The target was a haloacid dehalogenase-like hydrolase from a marine metagenome: MTLELLSKASVVFWDFDGVIKESTSIKSLAYEQMFSEYGSKILEQVMEHHNKNGGVSRDLKFPFYFNEFVGIKLSSQDIEDRCNEYSRLVVQKVIDAPWVPGVLDYLKSKTYHQRFVLITGTPYLEIIEILTSLNILDCFQTIYGSPTSKIKALEQEIQSDTEVKDCLFIGDSPTDYESANAYDIPFLLRETDENKKLFLNYSGPRLHDFRKLNETT

The starting design was a 71-residue minibinder: MLRRKLKKAFKKLLKLKEKNEEAYEEKADEYGLDPEFFEIDTDLPPDFIKFYEKRIEEMIEEIEEKIKKKK

Predicted starting complex, target first:
């Protein structure tokens, strides 16, 4: 079923973190580091909220977390400074992180002659730097990063000559799933131990990685 | 409904920018609101939508107050 679903899609929308690279813990640790100074109660609130909302971009998270949990209103410069600090904590670690098994071979093989579109909450220039360093920039025909939202990216990619049922969104977060559902795009969950609790009621197709799919169940 | 309220608040904010760009720019910088993010989508959690709606309404109120204190 999962291989059949992958092979049928003419357009594949890719999340990056937790789908291409094993990088979700790197992103979580950066938030943990940046909010640890405000005490364990605030840190627990931030981490609980972040873990449920992995697809929301940092520039939307920082104003929310600082105002609602810390009690600080961030200016434009404050938001930029926090986003830059976050980038310094994560970019090289993401580049060095393990690949999701089998994904690099899948991206480069082009076995099914599919159009690949990357849709990430990572800032556009930052994701371009990461993809360039990983030597996979040319695997994607179109790349969307923040400030472009996932819904806006999907809207721009859905054309009158592209059937939604011929698309597939591969993601690991509820935000990915909700974005795909907004356009009735089939969703393939990259399931991990970390996200299982977020998807207890999810009945759609799943994979653990991109190796041979007969390893399922 | 939440998304509609946010879009309405954003449109009102843009009209205030046309009326007094200096007051708008000062408050936009203070509030850290990027107009490009106000093409709001449905993949944001409800608590984010409520937060940003409130933040925009507060900004609108302060800009309107500055406009009422005419020179």
């Amino acid at each position: 079923m999962t291989l059949e679903l992958l092979s049928k899609a003419s357009v594949v929308f890719w999340d990056f973190d937790g789908v291409i690279k094993e990088s979700t813990s790197i992103k979580s640790l950066a938030y943990e580091q940046m909010f640890s100074e405000y005490g364990s109660k605030i840190l627990e609130q931030v981490m609980e909220h972040h873990n449920k909302n992995g697809g929301v971009s940092r520039d939307l998270k920082f104003p929310f977390y600082f105002n609602e949990f810390v009690g600080i209103k961030l200016s434009s410069q404050d938001i930029e400074d926090r986003c830059n600090e976050y980038s310094r904590l994560v970019v090289q670690k993401v580049i060095d992180a393990p690949w999701v098994p089998g994904v690099l071979d899948y991206l480069k093989s082009k076995t099914y002659h599919q159009r690949f579109v990357l849709i990430t909450g990572t800032p556009y220039l930052e994701i371009i730097e990461i993809l360039t360093s990983l030597n996979i920039l040319d695997c994607f025909q179109t790349i969307y990063g923040s400030p472009t939202s996932k819904i806006k990216a999907l809207e721009q990619e859905i054309q009158s000559d592209t059937e939604v049922k011929d698309c597939l969104f591969i993601g690991d977060s509820p935000t990915d799933y909700e974005s795909a559902n907004a356009y009735d795009i089939p969703f393939l969950l990259r399931e991990t131990d970390e996200n299982k609790k977020l998807f207890l009621n999810y009945s759609g197709p799943r994979l653990h990685d991109f190796r041979k799919l007969n390893e399922t169940t | 409904m939440l998304r509609r309220k946010l879009k309405k608040a954003f449109k009102k904010l843009l009209k205030l920018k046309e009326k007094n760009e200096e007051a708008y720019e000062e408050k936009a910088d203070e509030y850290g609101l990027d107009p490009e993010f106000f093409e709001i989508d449905t993949d944001l959690p409800p608590d984010f939508i409520k937060f940003y709606e409130k933040r925009i309404e507060e900004m609108i109120e302060e800009i309107e107050e500055k406009i009422k204190k005419k020179k």

The site centred on the target's Val56, Leu60, Pro63 and Phe64, which met aromatic side chains from the binder's fourth helix. The third helix reached target Asp59, Pro147 and Ile151, while the second lay against target Lys73 and Ser76. Every verdict on binding here was computed from predicted structures, with nothing measured. Each mutant was built on the baseline, the best design at that point, and compared with it.

## Mutant 1: positions 32 and 48

The edits were aspartate in place of Gly32, which skimmed target Ser76 and its neighbours, and methionine in place of Phe48, which sat against target His49, Val56, Leu60, Lys61 and Phe64. Predicted affinity was about maintained, and the baseline stayed. Asp32 hydrogen-bonded to target Ser76, and Met48 kept the ring's partners. Methionine may have been a fair substitute, though opposing effects could have cancelled.

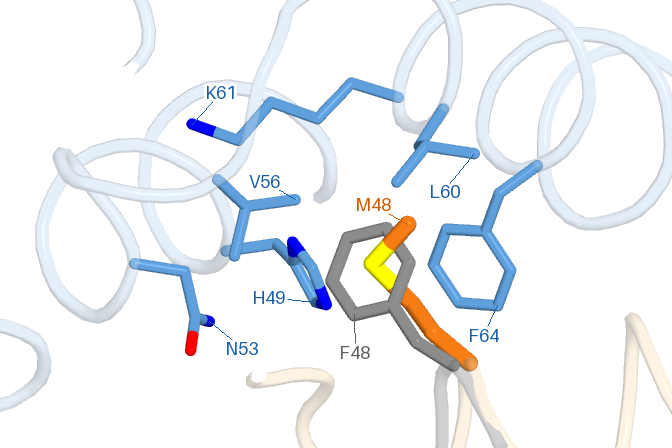
Methionine (orange) in place of Phe48 (gray), with target residues including His49, Val56 and Phe64 in blue. Only one of the repeated predictions is pictured each time, with dashes for its possible hydrogen bonds; the text goes by what most predictions agree on, which may be fewer bonds.

## Mutant 2: positions 28 and 37

This mutant put leucine in place of Ala28, which grazed target Ser76, and tyrosine in place of Phe37, which rested on target Asp59 and Pro147. The computed verdict was beneficial, so both edits entered the baseline. Tyr37 kept those contacts, reached target Leu60 and hydrogen-bonded to target Ser57 and Asp59, while Leu28 remained peripheral. The added hydroxyl was the likelier cause, but neither edit was tested alone.

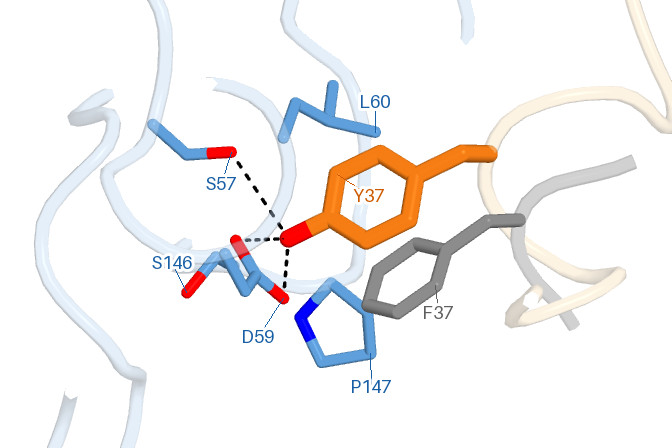
Tyrosine in place of Phe37, with target Ser57, Asp59, Leu60 and Pro147.

## Mutant 3: positions 36 and 44

Next came histidine in place of Glu36, which touched target Pro147, and alanine in place of Leu44, a loop residue covering target Val56 and Leu60. The binder's modelled hold was weaker, and both edits were dropped. His36 still met the proline, but Ala44 only brushed target Leu60. Lost hydrophobic packing was a plausible cause, although the histidine could have contributed.

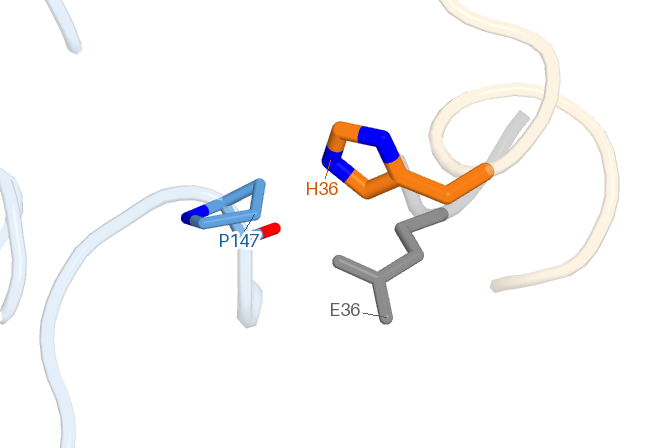
Histidine in place of Glu36, beside target Pro147.

## Mutant 4: position 29

The edit was glutamate in place of Asp29, whose backbone hydrogen-bonded to target Ser76. It had essentially no effect on predicted binding and was not kept. Glu29 preserved the backbone bonding and added a side-chain bond to that serine, which apparently offered little net benefit.

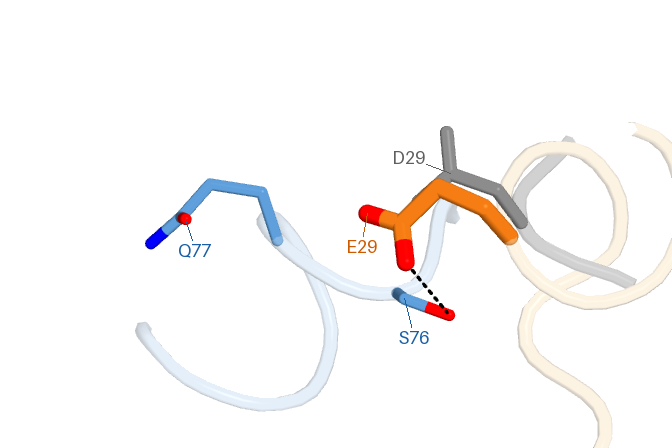
Glutamate in place of Asp29, with target Ser76 and Gln77.

## Mutant 5: position 52

Methionine went in place of Tyr52, which lay against target Leu60 and hydrogen-bonded to its backbone. The short version: much worse predicted binding, so tyrosine stayed. Met52 hardly reached that leucine, and the second helix lost bonding to target Lys73 and Ser76. With neither ring nor hydroxyl, methionine probably failed to keep the binder seated the same way.

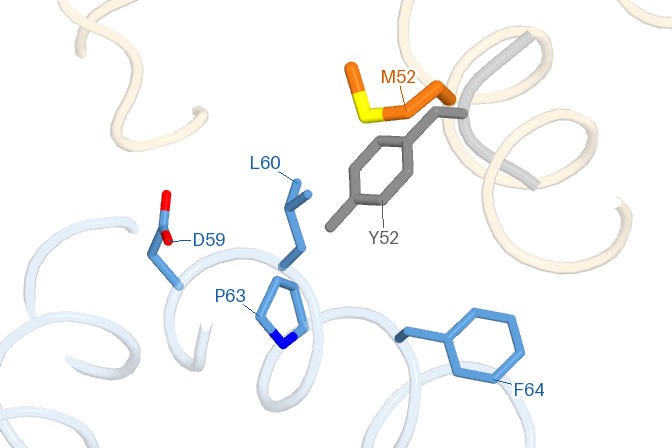
Methionine in place of Tyr52, with target Asp59, Leu60, Pro63 and Phe64.

## Mutant 6: positions 44 and 55

This paired alanine in place of Leu44, the partner of target Val56 and Leu60, with methionine in place of Arg55, which hydrogen-bonded to target Asn67 and touched target Lys73. Against the baseline, the prediction was worse, and neither edit was kept. Both positions lost steady contact, and the binder shifted. Ala44 had now appeared in two weaker mutants, suggesting that the leucine mattered without isolating its effect.

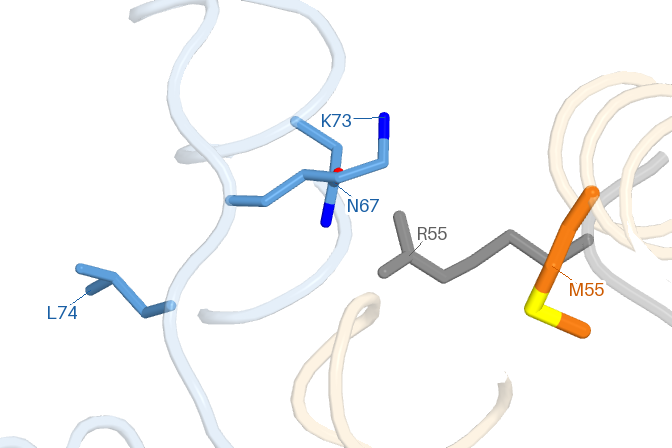
Methionine in place of Arg55, with target Asn67, Lys73 and Leu74.

## Mutant 7: position 30

Here aspartate went in place of Glu30, which formed a salt bridge with target Lys73. Predicted affinity worsened, so glutamate stayed. Asp30 made only glancing contact and lost the bridge. The charge was the same, so the likely problem was a side chain one carbon shorter.

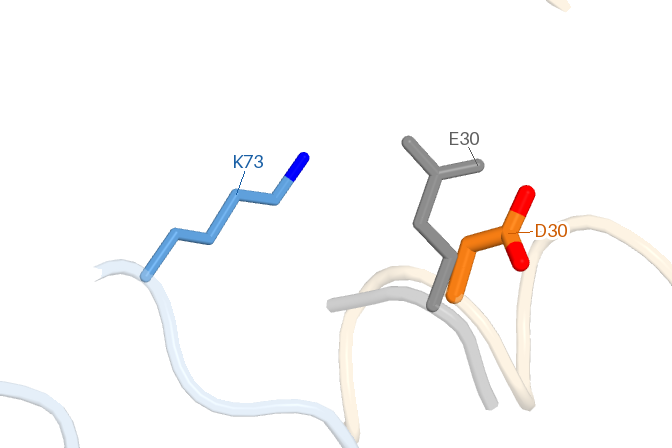
Aspartate in place of Glu30, near target Lys73.

## Mutant 8: position 51

The edit was valine in place of Phe51, whose ring lay across target Pro63, Phe64, Asn67 and Glu68. The computed verdict was severely detrimental, and the edit was discarded. No reliable binding arrangement emerged, so new contacts could not be read. Presumably a small, branched side chain could not cover this broad patch, and valine also suits helices less well.

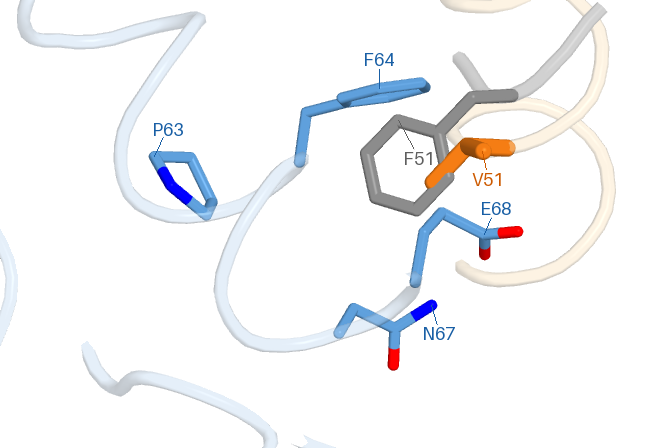
Valine in place of Phe51, with target Pro63, Phe64, Asn67 and Glu68.

## Mutant 9: position 36

Leucine went in place of Glu36, which leaned on target Pro147. In this mutant the modelled hold was about unchanged, and the baseline stood. Leu36 made the same contact, suggesting that the proline needed only some side chain to rest against, with no requirement for a negative charge.

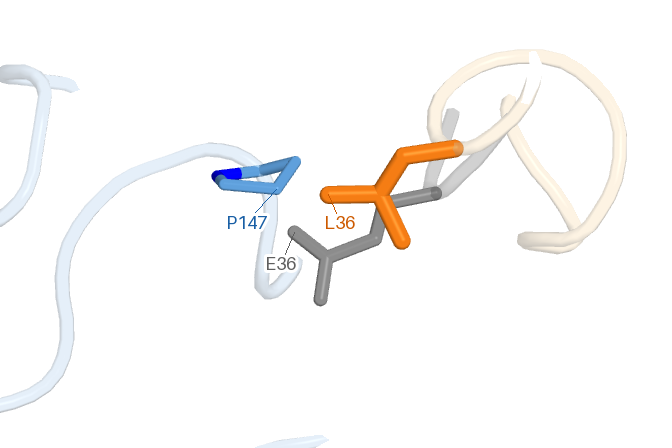
Leucine in place of Glu36, beside target Pro147.

## Mutant 10: position 41

This mutant had isoleucine in place of Asp41, a third-helix residue that scarcely met target Ile151. The edit improved predicted binding and was carried forward. Ile41 settled against target Leu60, and the binder's Ile40 exchanged target Lys152 for target Leu60 and Ser149. Tyr37 lost its bond to target Ser57, but replacing a charge with hydrocarbon beside the target's leucine probably outweighed that.

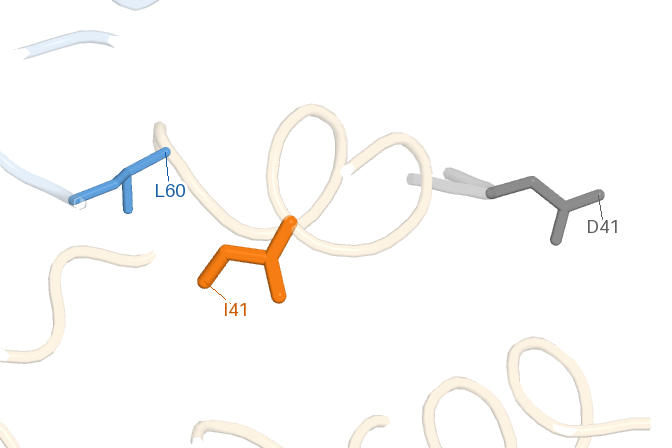
Isoleucine in place of Asp41 near target Leu60, with the old binder laid onto the new pose.

## Mutant 11: position 40

Alanine went in place of Ile40, which now touched target Leu60 and Ser149. In short, binding was predicted to be better, and this became the baseline. Ala40 itself made little contact, but the binder's Tyr37 gained a hydrogen bond to target Ser146, and its Glu39 came to rest against target Lys152. Removing bulk may have let these neighbours fit more closely.

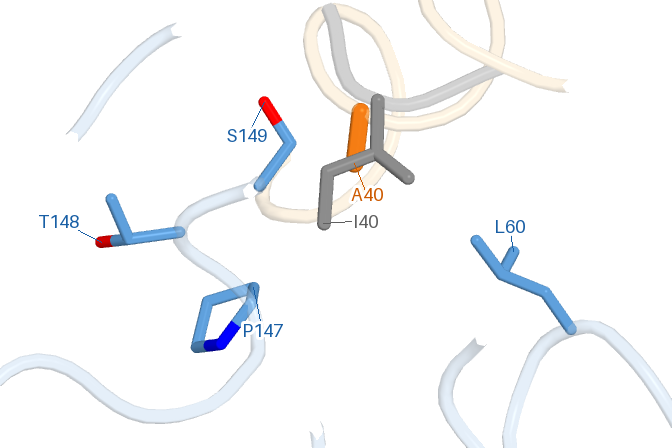
Alanine in place of Ile40, with target Leu60, Pro147, Thr148 and Ser149.

## Mutant 12: positions 37 and 48

The edits were leucine in place of Tyr37, which hydrogen-bonded to target Asp59 and Ser146, and asparagine in place of Phe48, which nestled among target His49, Asn53, Val56, Lys61 and Phe64. Relative to the baseline, the prediction was far worse, and both were rejected. The binder could not be placed with confidence. Losing both rings probably removed important packing, but the damage could not be assigned to either edit.

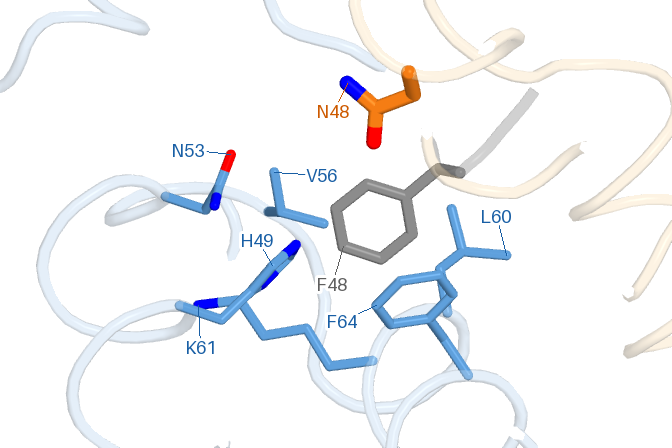
Asparagine in place of Phe48, laid onto the earlier design's pose, with target His49, Asn53, Val56 and Phe64.

## Mutant 13: positions 39 and 54

This combined aspartate in place of Glu39, which formed a salt bridge with target Lys152 near target Glu155, and arginine in place of Lys54, which had no consistent partner. Predicted affinity held roughly level, and neither was adopted. Asp39 lost the bridge, and Arg54 found no lasting contact. Repulsion from target Glu155 may have been offsetting that bridge's value.

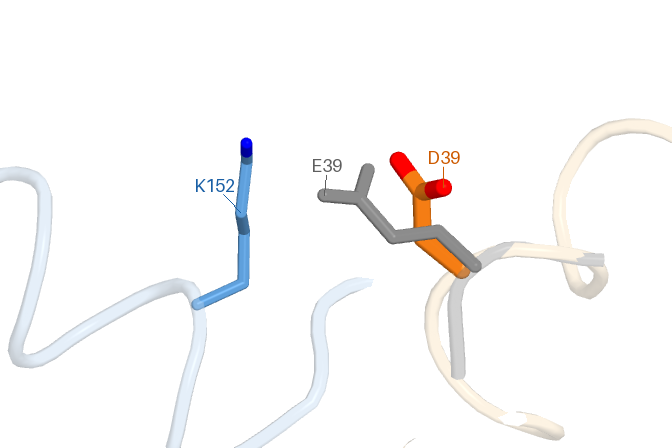
Aspartate in place of Glu39, near target Lys152.

## Mutant 14: position 54

Arginine in place of Lys54, which lacked a stable target contact, was then tried alone. The computed verdict was inconsequential, so lysine stayed. This time Arg54 formed a salt bridge with target Glu68. Its absence in the previous mutant suggested a marginal pairing, as is common where water competes for surface charges.

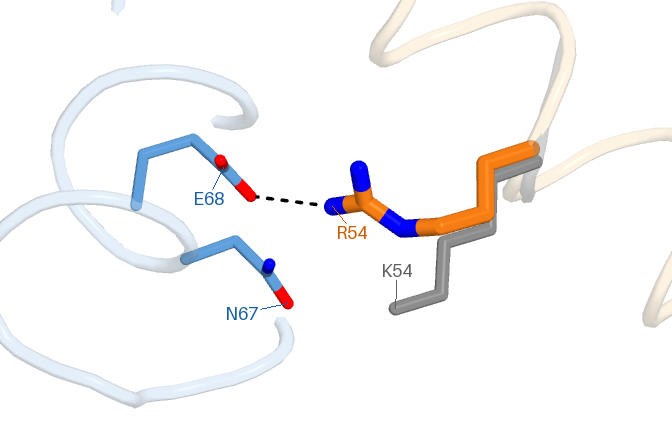
Arginine in place of Lys54, with target Asn67 and Glu68.

## Mutant 15: position 29

Glutamate in place of Asp29 came up again on the newer baseline, where that residue's backbone still bonded to target Ser76. It left expected binding about the same and was not retained. Glu29 kept a backbone link to the serine and hydrogen-bonded to the backbone of target Gln77. The main chain, which both residues share, seemed to do the useful work.

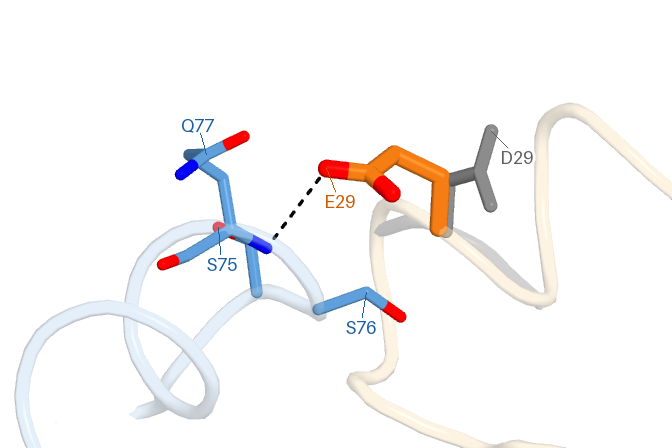
Glutamate in place of Asp29, with target Ser75, Ser76 and Gln77.

## The overall best and what the predictions favored

The best design carried leucine in place of Ala28, tyrosine in place of Phe37, alanine in place of Ile40 and isoleucine in place of Asp41. It had a confidently modelled interface and was predicted to bind far better than the start: MLRRKLKKAFKKLLKLKEKNEEAYEEKLDEYGLDPEYFEAITDLPPDFIKFYEKRIEEMIEEIEEKIKKKK

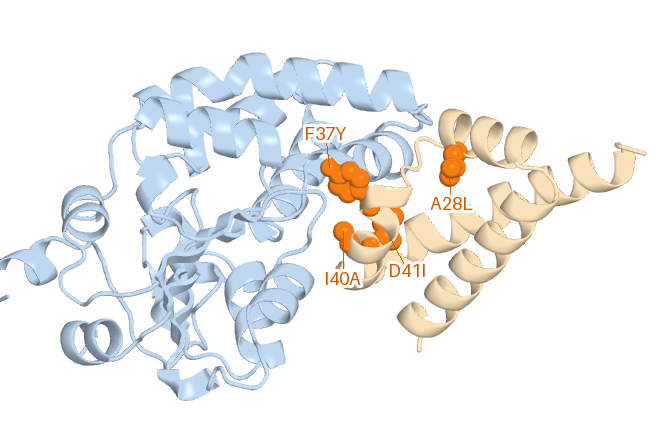
The whole final complex, with the target pale blue, the binder pale orange and side chains that differ from the start as orange spheres.

The predictions favored an aromatic face on the binder's fourth helix, with Phe51 over target Pro63 and Phe64, and Tyr52 bonded to the backbone of target Leu60. Position 48 appeared to suit a large hydrophobic side chain, and Leu44 seemed worth keeping, though both were changed only in paired edits.

On the third helix, they favored hydrophobic Ile41 against target Leu60, a small residue at 40, and probably tyrosine at 37 for hydrogen bonding around target Asp59. On the second, position 30 did better with glutamate's reach to target Lys73. Extra polar contacts from positions 29 and 54 brought no clear gain. The edits to avoid, on these predictions, were shortening Glu30, removing the rings at 37 and 48 together, and giving up either Phe51 or Tyr52.